Changes to a minibinder against a Pseudomonas DUF416 protein

The target was a DUF416 domain-containing protein from Pseudomonas.

Target sequence: MTFPSEGKQILLGALRVLTPTERAKFSAWCLYYFETDPGIIVFFEKVLGGQAKNWVASLARRLWSYDGSADISQSDLSFLEVLDWDVDAVSESDIDVSQGLTDYLAAAAFAVKGVLTGREEDIYACSENVINRLDYLMSFNEYETNEDLVEAEFESQVDFLRSVSSGQLKIDWSR

Starting binder sequence: YTEEQEAELEQIHQDFEDSYADLVKEFEEAGDDSPEAKEQFKTKFKGILLRFRYDRIRHALRYGR

A model of the two together, with the target as the first chain:
């Protein structure tokens, strides 16, 4: 855990008051972040294949439209758990995107776990992977940005959770 | 976690600490402060961190239910 416990408690509190469908939408929105990083997506296809990549993208859509049905199940976790590559054999040029792919798959797995368990802590664990990716990029990138990417993501997550709980959720899931 | 699951998690942390300590020792013994040397240290540390975070996440998914 690399973030202040106050931030964690804010997100957990916001998650605690959401319905299961609202929590699933938040998880899907978190997963959409990773789809916007073409380096992660190219690497995903390279090491695990296009079918696995499309399956995870489809999972995000299933989470976005989740209505409490049995569409999300333990078999989804089992599928994610077998997605594996040799992290020790990754080339130097692929290390950063390999790290990003681990965050993406962890987020997907915790999203499914959170739907299955009903625990807000699992949905928080999903969202934490977006924070961890951004923290990684800030820690190791040579280029400065004009803003703290981690703080901006935290604020966006809080804003999303407040909008969904108030019924003002945007239709567009874009990040 | 069971005793076995805790021991596995402890081993993941120990492997990270050992790998990091070895890297720091290698860097200090080389005594090279060039930009190239610093970039190599960063790349090697990223590899150690990748293994550590991968193992931590998979442990949590298997046992943190």
């Amino acid at each position: 855990m690399t973030f202040p416990s106050e931030g964690k408690q804010i997100l957990l509190g916001a998650l605690r008051v959401l319905t299961p469908t609202e929590r699933a939408k938040f998880s899907a929105w978190c997963l959409y972040y990773f789809e916007t990083d073409p380096g992660i997506i190219v690497f995903f296809e390279k090491v695990l294949g296009g079918q696995a990549k499309n399956w995870v993208a489809s999972l995000a859509r299933r989470l976005w439209s989740y209505d409490g049905s049995a569409d999300i199940s333990q078999s989804d976790l089992s599928f994610l758990e077998v997605l594996d590559w040799d992290v020790d054999a990754v080339s130097e040029s692929d290390i950063d995107v390999s790290q990003g792919l681990t965050d993406y798959l962890a987020a997907a797995a915790f999203a499914v776990k959170g739907v299955l368990t009903g625990r807000e802590e699992d949905i928080y664990a999903c969202s934490e992977n977006v924070i961890n990716r951004l923290d990684y990029l800030m820690s190791f990138n040579e280029y400065e940005t004009n803003e703290d990417l981690v703080e901006a993501e935290f604020e966006s997550q809080v804003d999303f959770l407040r909008s969904v709980s108030s019924g003002q959720l945007k239709i567009d899931w874009s990040r | 976690y069971t005793e076995e699951q805790e021991a596995e998690l402890e081993q993941i942390h120990q492997d990270f600490e050992d790998s990091y300590a070895d890297l720091v020792k290698e860097f200090e013994e080389a005594g090279d402060d060039s930009p190239e040397a610093k970039e190599q240290f960063k790349t090697k540390f990223k590899g150690i961190l990748l293994r550590f975070r991968y193992d931590r996440i998979r442990h949590a998914l298997r046992y943190g239910r």

Every structure and binding change described here was predicted by computation, and none was observed in an experiment.

Round 1. All told, the Y54N/R65E variant was predicted to bind no differently from the parent sequence, meaning the best design so far, and was dropped. In the binder's second helix, Tyr54 had hydrogen-bonded to target Asp84 and lain against Trp85, Val87 and Thr102. The smaller Asn54 reached only Val87, while Glu65, at the binder's tail, gave up a faint touch on target Lys113. A new salt bridge from binder Arg58 to Asp84 may have compensated.

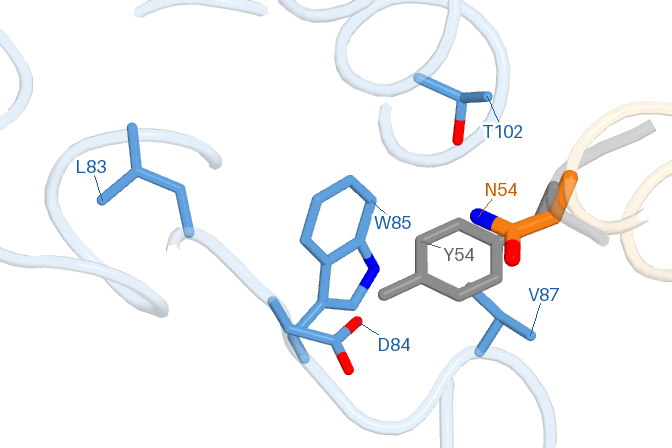
Y54N near target Asp84, Trp85, Val87 and Thr102, with the old side chain gray, the new one orange and target residues blue. Here and below, any dashes link polar atoms that lie close in one sampled model; only those that persist from model to model count as bonds in the text.

Round 2. R65Q looked like a wash in the prediction and was not kept. The binder's last residue went from grazing target Lys113 to grazing both Lys113 and Phe110, suggesting that its charge contributed little.

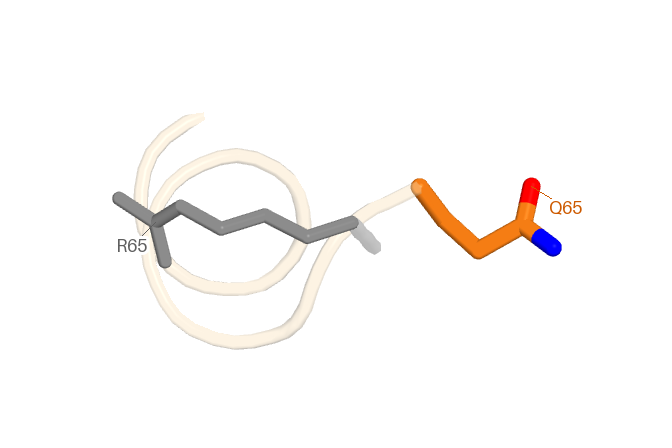
R65Q, with the old binder laid onto the new pose and no target residue close enough to draw.

Round 3. Under K46V, predicted affinity moved downward, so the parent sequence stayed. Lys46, in the second helix, had packed against target Ile95, Asp96 and Phe140 while forming a salt bridge with Asp96. Valine kept hydrophobic contacts and added Tyr136, but lost Asp96, and binder Phe45 slipped off Phe140. The site appeared to need lysine's combination of a long hydrocarbon stem and a positive tip.

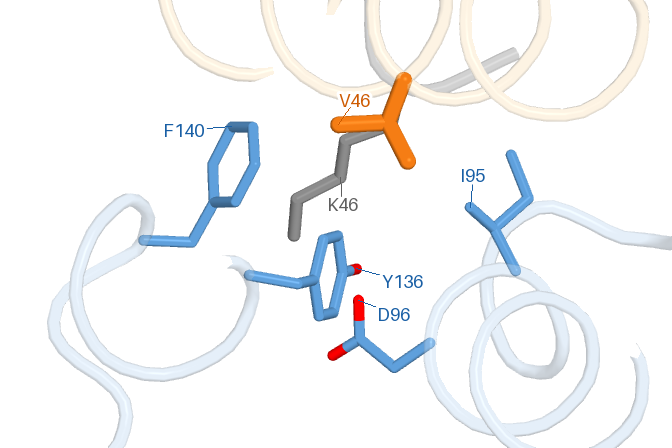
K46V with target Ile95, Asp96, Tyr136 and Phe140.

Round 4. In terms of predicted binding, K46I/R51Q was a large step backward and was discarded. The swaps removed the positive charges that had paired binder Lys46 with target Asp96 and, about a turn further along the helix, Arg51 with Asp88. Losing both was a plausible cause, but the variant could not be placed reliably on the target, leaving its contacts unknown.

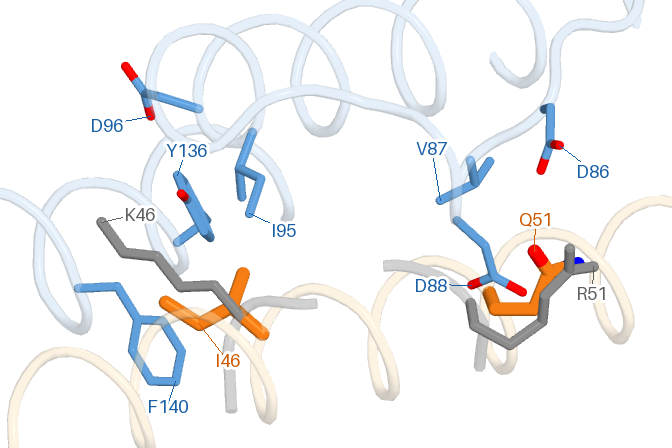
K46I/R51Q with target Val87, Asp88, Ile95 and Asp96.

Round 5. The R65F variant was predicted to bind about as well as the parent sequence and was set aside. Unlike the arginine, Phe65 settled against target Ala109, Phe110 and Lys113, with its backbone hydrogen-bonded to Lys113. However, binder Leu61 traded Ala109 for Glu81, and Tyr54 left Thr102. The ring may have rearranged the interface more than it strengthened it.

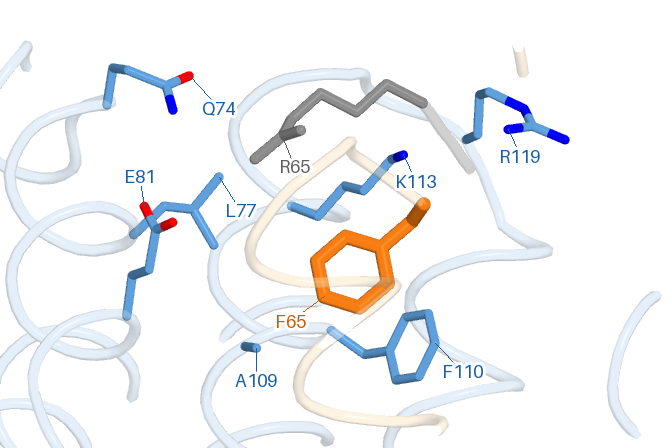
R65F with target Ala109, Phe110 and Lys113.

Round 6. L49F/R51F looked like a step backward in the model and was not kept. In the second helix, Leu49 had rested on target Tyr136 and Phe140, whereas Phe49 met Tyr136 and Gln99. Phe51 still lay against target Val87 and Asp88, but could not form arginine's salt bridge. Either the altered packing or the missing charge could have been responsible.

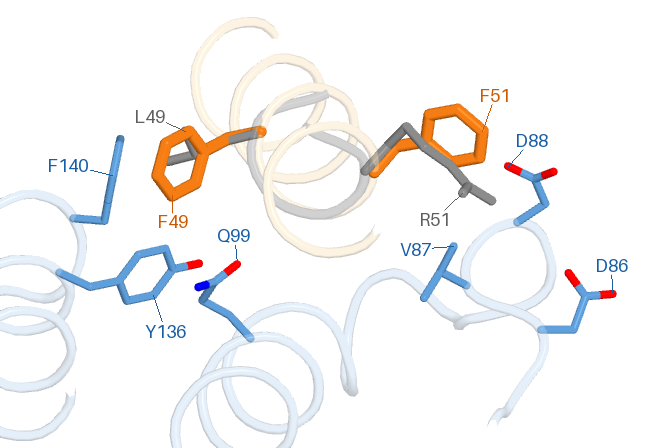
L49F/R51F with target Val87, Asp88, Gln99, Tyr136 and Phe140.

Round 7. Under L61V, predicted affinity moved upward, and the variant became the parent sequence. Near the end of the second helix, Val61 kept leucine's contacts with target Ala109 and Phe110, added Glu81, and hydrogen-bonded through its backbone to Lys113. A shorter side chain, still hydrophobic, probably let the helix end sit more snugly.

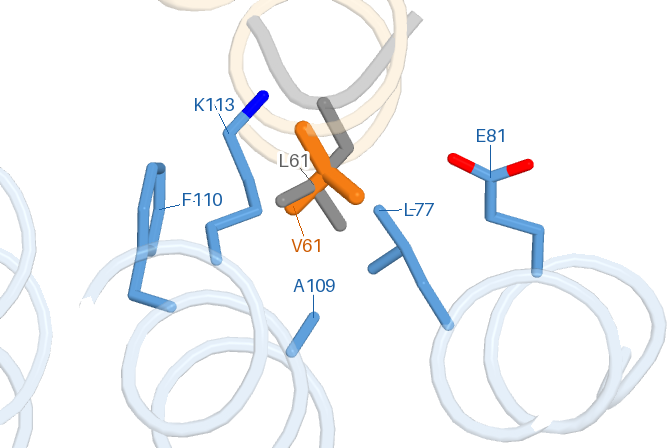
L61V with target Glu81, Ala109, Phe110 and Lys113.

Round 8. For predicted binding, A7E was neither a gain nor a loss, and it was dropped. Position 7 lay in the binder's first helix, where neither alanine nor glutamate made lasting contact with the target.

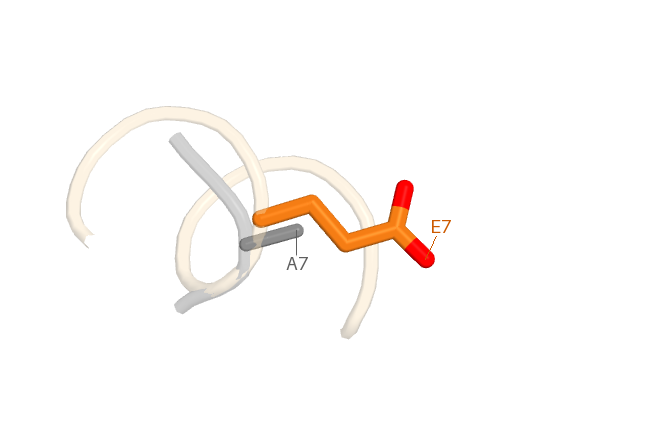
A7E, with no target residue near enough to draw.

Round 9. All told, the Y54R/A60L variant was predicted to bind more strongly and was carried forward. Arg54 gave up tyrosine's packing on target Trp85 and Thr102, but kept Val87 and formed a salt bridge with Asp84, as did binder Arg58. Near the helix end, Ala60 had only brushed target Phe110 and Lys113, whereas the backbone of Leu60 hydrogen-bonded to Lys113. Either swap could have supplied the gain.

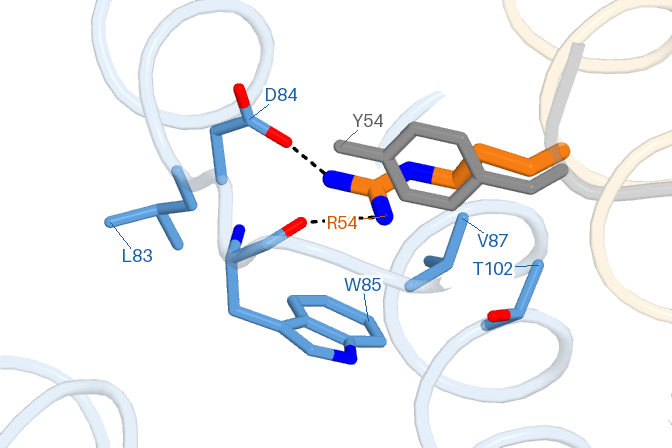
Y54R with target Asp84, Trp85, Val87 and Thr102.

Round 10. T43I/R54M looked like a setback in the prediction and was rejected. Ile43, earlier in the second helix, touched target Glu92 just as threonine had. Met54 packed against target Trp85, Val87 and Thr102, but lost the salt bridge to Asp84. Hydrophobic packing may have been a poor substitute for a polar partner there, although T43I could also have contributed.

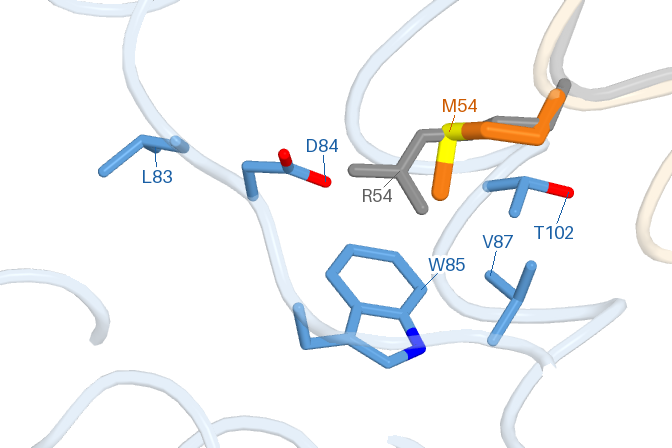
R54M with target Asp84, Trp85, Val87 and Thr102.

Round 11. Under L50W/R65K, computed affinity fell, so the parent sequence stood. Leu50, in the middle of the binding helix, had fitted against target Val87, Ser98 and Gln99. Tryptophan also reached Trp85 and Val90 and hydrogen-bonded to Thr102, while the backbone of binder Lys65 bonded to target Arg119. These added contacts did not explain the decline, though the bulky ring may have crowded the site.

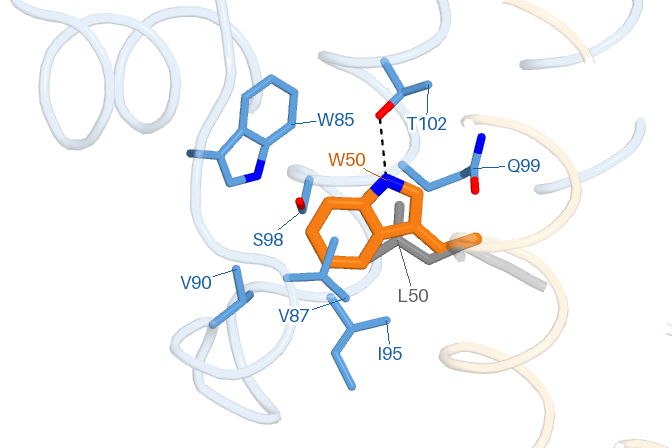
L50W with target Trp85, Val87, Val90, Ser98, Gln99 and Thr102.

Round 12. In terms of predicted binding, K42H/R53L fell far below the parent sequence and was discarded. Lys42 had packed on target Phe140, which histidine only skimmed. Further along the helix, Arg53 had lain against target Gln99 and formed a salt bridge with Asp103, while leucine hardly reached Gln99 and Thr102. The lost charge pair was a likely cause, though both positions lost contact.

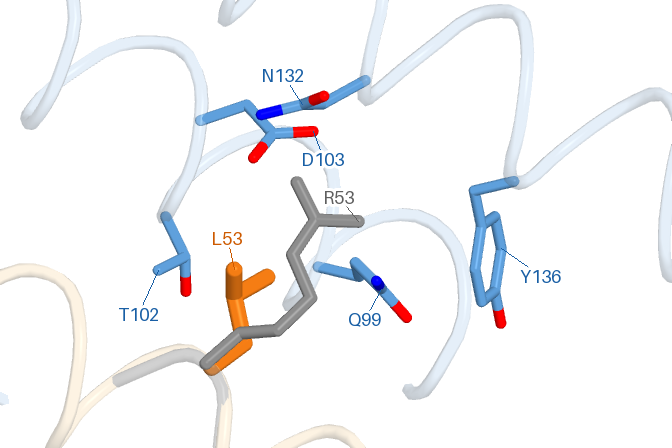
R53L with target Gln99, Thr102 and Asp103.

Round 13. The F45M/V61H variant was predicted to bind far more weakly and was dropped. Met45, in the second helix, preserved phenylalanine's contact with target Phe140. His61 lay against target Leu80 and Glu81, away from Ala109 and Phe110, and the backbone bonds from binder positions 60 and 61 to Lys113 disappeared. The larger, polar ring probably unseated the helix end, but F45M could not be ruled out.

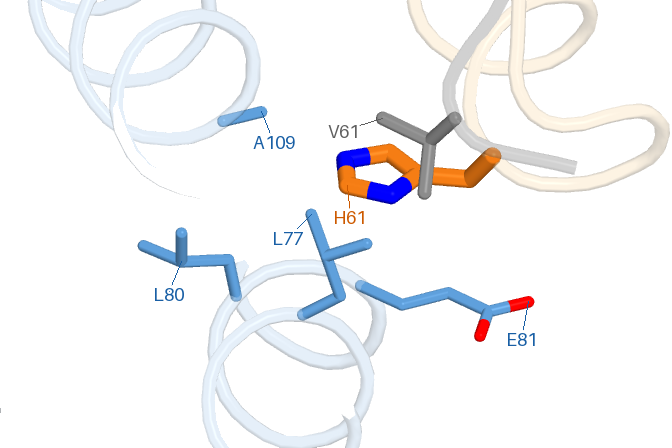
V61H with target Leu77, Leu80, Glu81 and Ala109, the old binder laid onto the new pose.

Round 14. V61N looked like a large step backward in the model and was not kept. Asn61 retained the backbone hydrogen bond to target Lys113 but lost valine's packing against Glu81, Ala109 and Phe110. As asparagine is close to valine in size, this lone swap suggested that the site needed a hydrophobic side chain as well as a compact one.

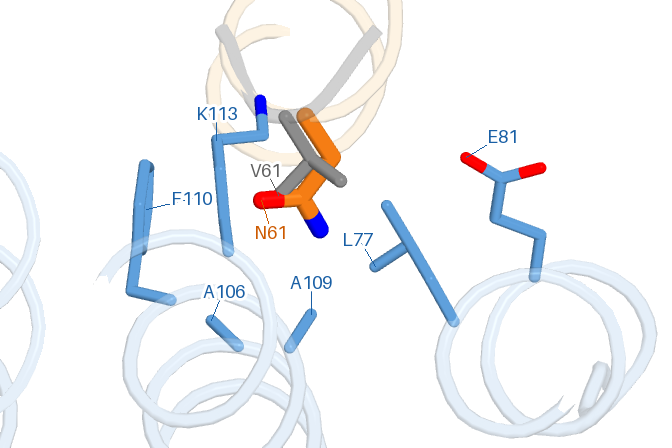
V61N with target Glu81, Ala109, Phe110 and Lys113.

Round 15. Under L50Y/R62M, predicted affinity dropped sharply, and the parent sequence stayed. Tyr50 kept leucine's contacts and added hydrogen bonds to target Trp85 and Ser98. At the helix end, Met62 lost only arginine's slight touch on target Glu81. The contacts gave no clear explanation, but together with round 11 the result hinted that position 50 accommodated aromatic rings poorly.

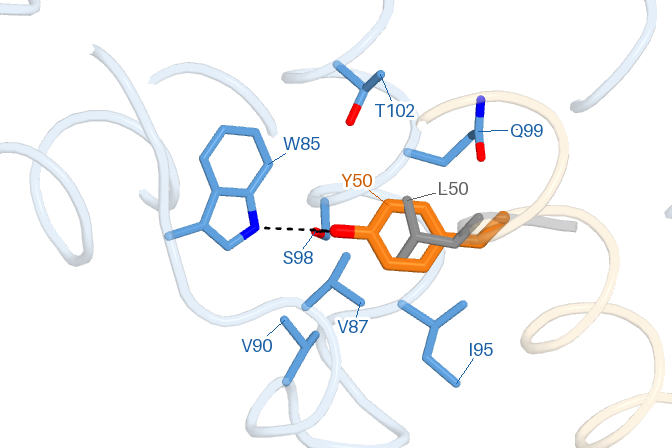
L50Y with target Trp85, Val87, Ser98 and Gln99.

Round 16. For predicted binding, K46F/R51D was a major loss, and it was rejected. As in round 4, no dependable arrangement of the complex emerged. The swaps removed the binder's positive partners for target Asp96 and Asp88, and an aspartate at position 51 would be expected to repel Asp88.

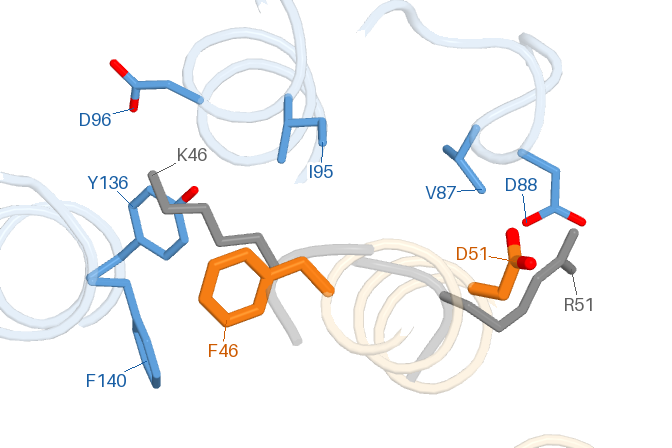
K46F/R51D with target Asp88, Ile95, Asp96 and Phe140.

Round 17. All told, the L49D/R51G/R58L variant was predicted to bind much more weakly and was discarded. Asp49 put a charge where leucine had packed on target Tyr136 and Phe140, and only grazed Tyr136. Gly51 lost the salt bridge to target Asp88, and Leu58 lost the one to Asp84. Glycine also tends to destabilize helices, so any of these swaps could have hurt.

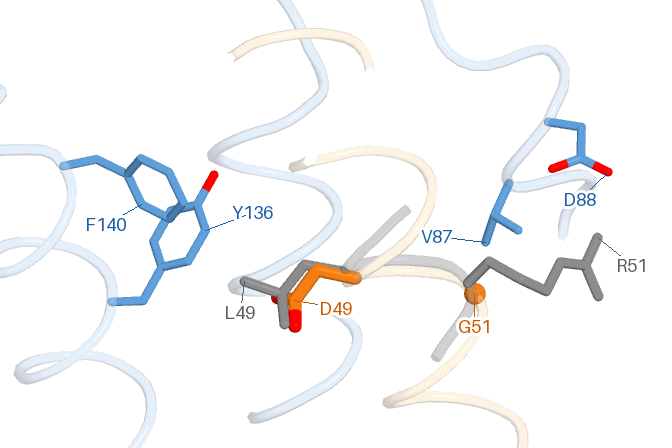
L49D/R51G with target Val87, Asp88, Tyr136 and Phe140.

Round 18. G47R/I57E looked like an improvement in the prediction and became the parent sequence. Gly47, within the second helix, had scarcely touched target Ile95. Arginine packed against it and hydrogen-bonded to the backbone of Val90 in a target loop. Glu57 kept isoleucine's contact with target Ala106, while binder Arg53 gained Asn129 and Asn132, and Arg58 bonded to the Glu81 backbone. Arg47's reach and better helix propensity offered a plausible explanation, but that swap was not tested alone.

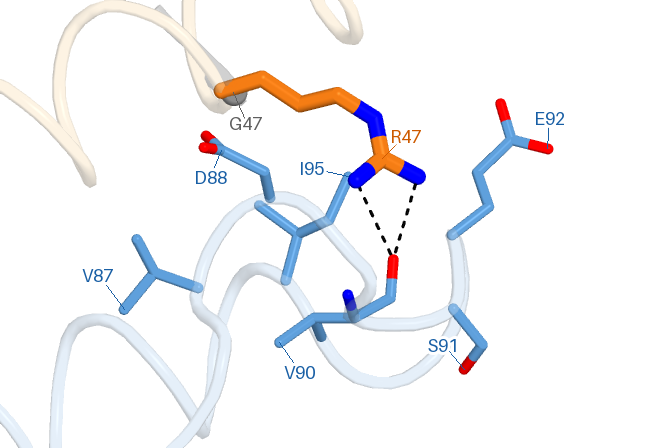
G47R with target Val87, Asp88, Val90 and Ile95.

Round 19. Under Y1R/P35E/R54Y, predicted affinity rose, and the variant was kept. Position 1, at the binder's tip, and position 35, early in the second helix, had no stable target contact before or after. The restored Tyr54 exchanged arginine's salt bridge with target Asp84 for a hydrogen bond, kept Val87 and Thr102, and regained Trp85, while binder Leu60 lost its bond to Lys113. Tyrosine's mix of ring and hydroxyl may have suited the site, but the distant swaps could have helped through the binder's fold or charge.

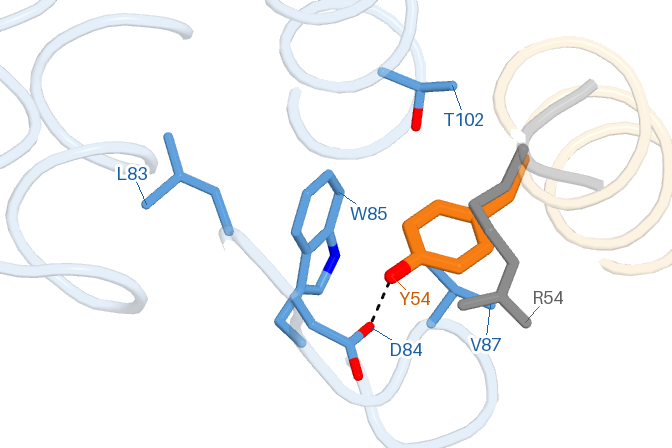
R54Y with target Asp84, Trp85, Val87 and Thr102.

The round 19 design was the best overall, with a confidently modelled interface and far stronger predicted binding than the start. It carried Y1R/P35E/G47R/I57E/A60L/L61V, with position 54 back at tyrosine.

Final binder sequence: RTEEQEAELEQIHQDFEDSYADLVKEFEEAGDDSEEAKEQFKTKFKRILLRFRYDRERHLVRYGR

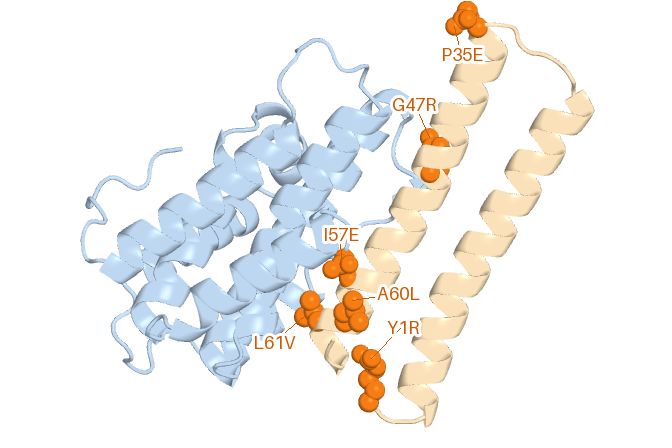
The whole final complex, with the target pale blue, the binder pale orange and side chains that differ from the start as orange spheres.

For this target, the predictions favored a binding helix with long, positive side chains facing the acidic surface: binder Lys46 opposite target Asp96, Arg51 opposite Asp88, and Arg53 opposite Asp103. Binder Arg47 and Arg58 added hydrogen bonds to the target backbone. Of these, only Lys46 was changed on its own.

The favored packing came from binder Phe45 and Leu49, with the stem of Lys42, against target Phe140; from Leu50 against Val87, Ser98 and Gln99; and from a compact, hydrophobic Val61 against Ala109 and Phe110. At binder position 54, the improved designs had tyrosine or arginine, each able to pack on target Val87 while bonding to Asp84. Binder positions 7 and 65 tolerated the single swaps tried.

The predictions argued against removing the positive charges at binder positions 46, 51 and 53, placing a polar residue at 61 and, less conclusively, putting an aromatic ring at 50 or a ring or charge at 49. Extra contacts alone did not reliably improve predicted binding.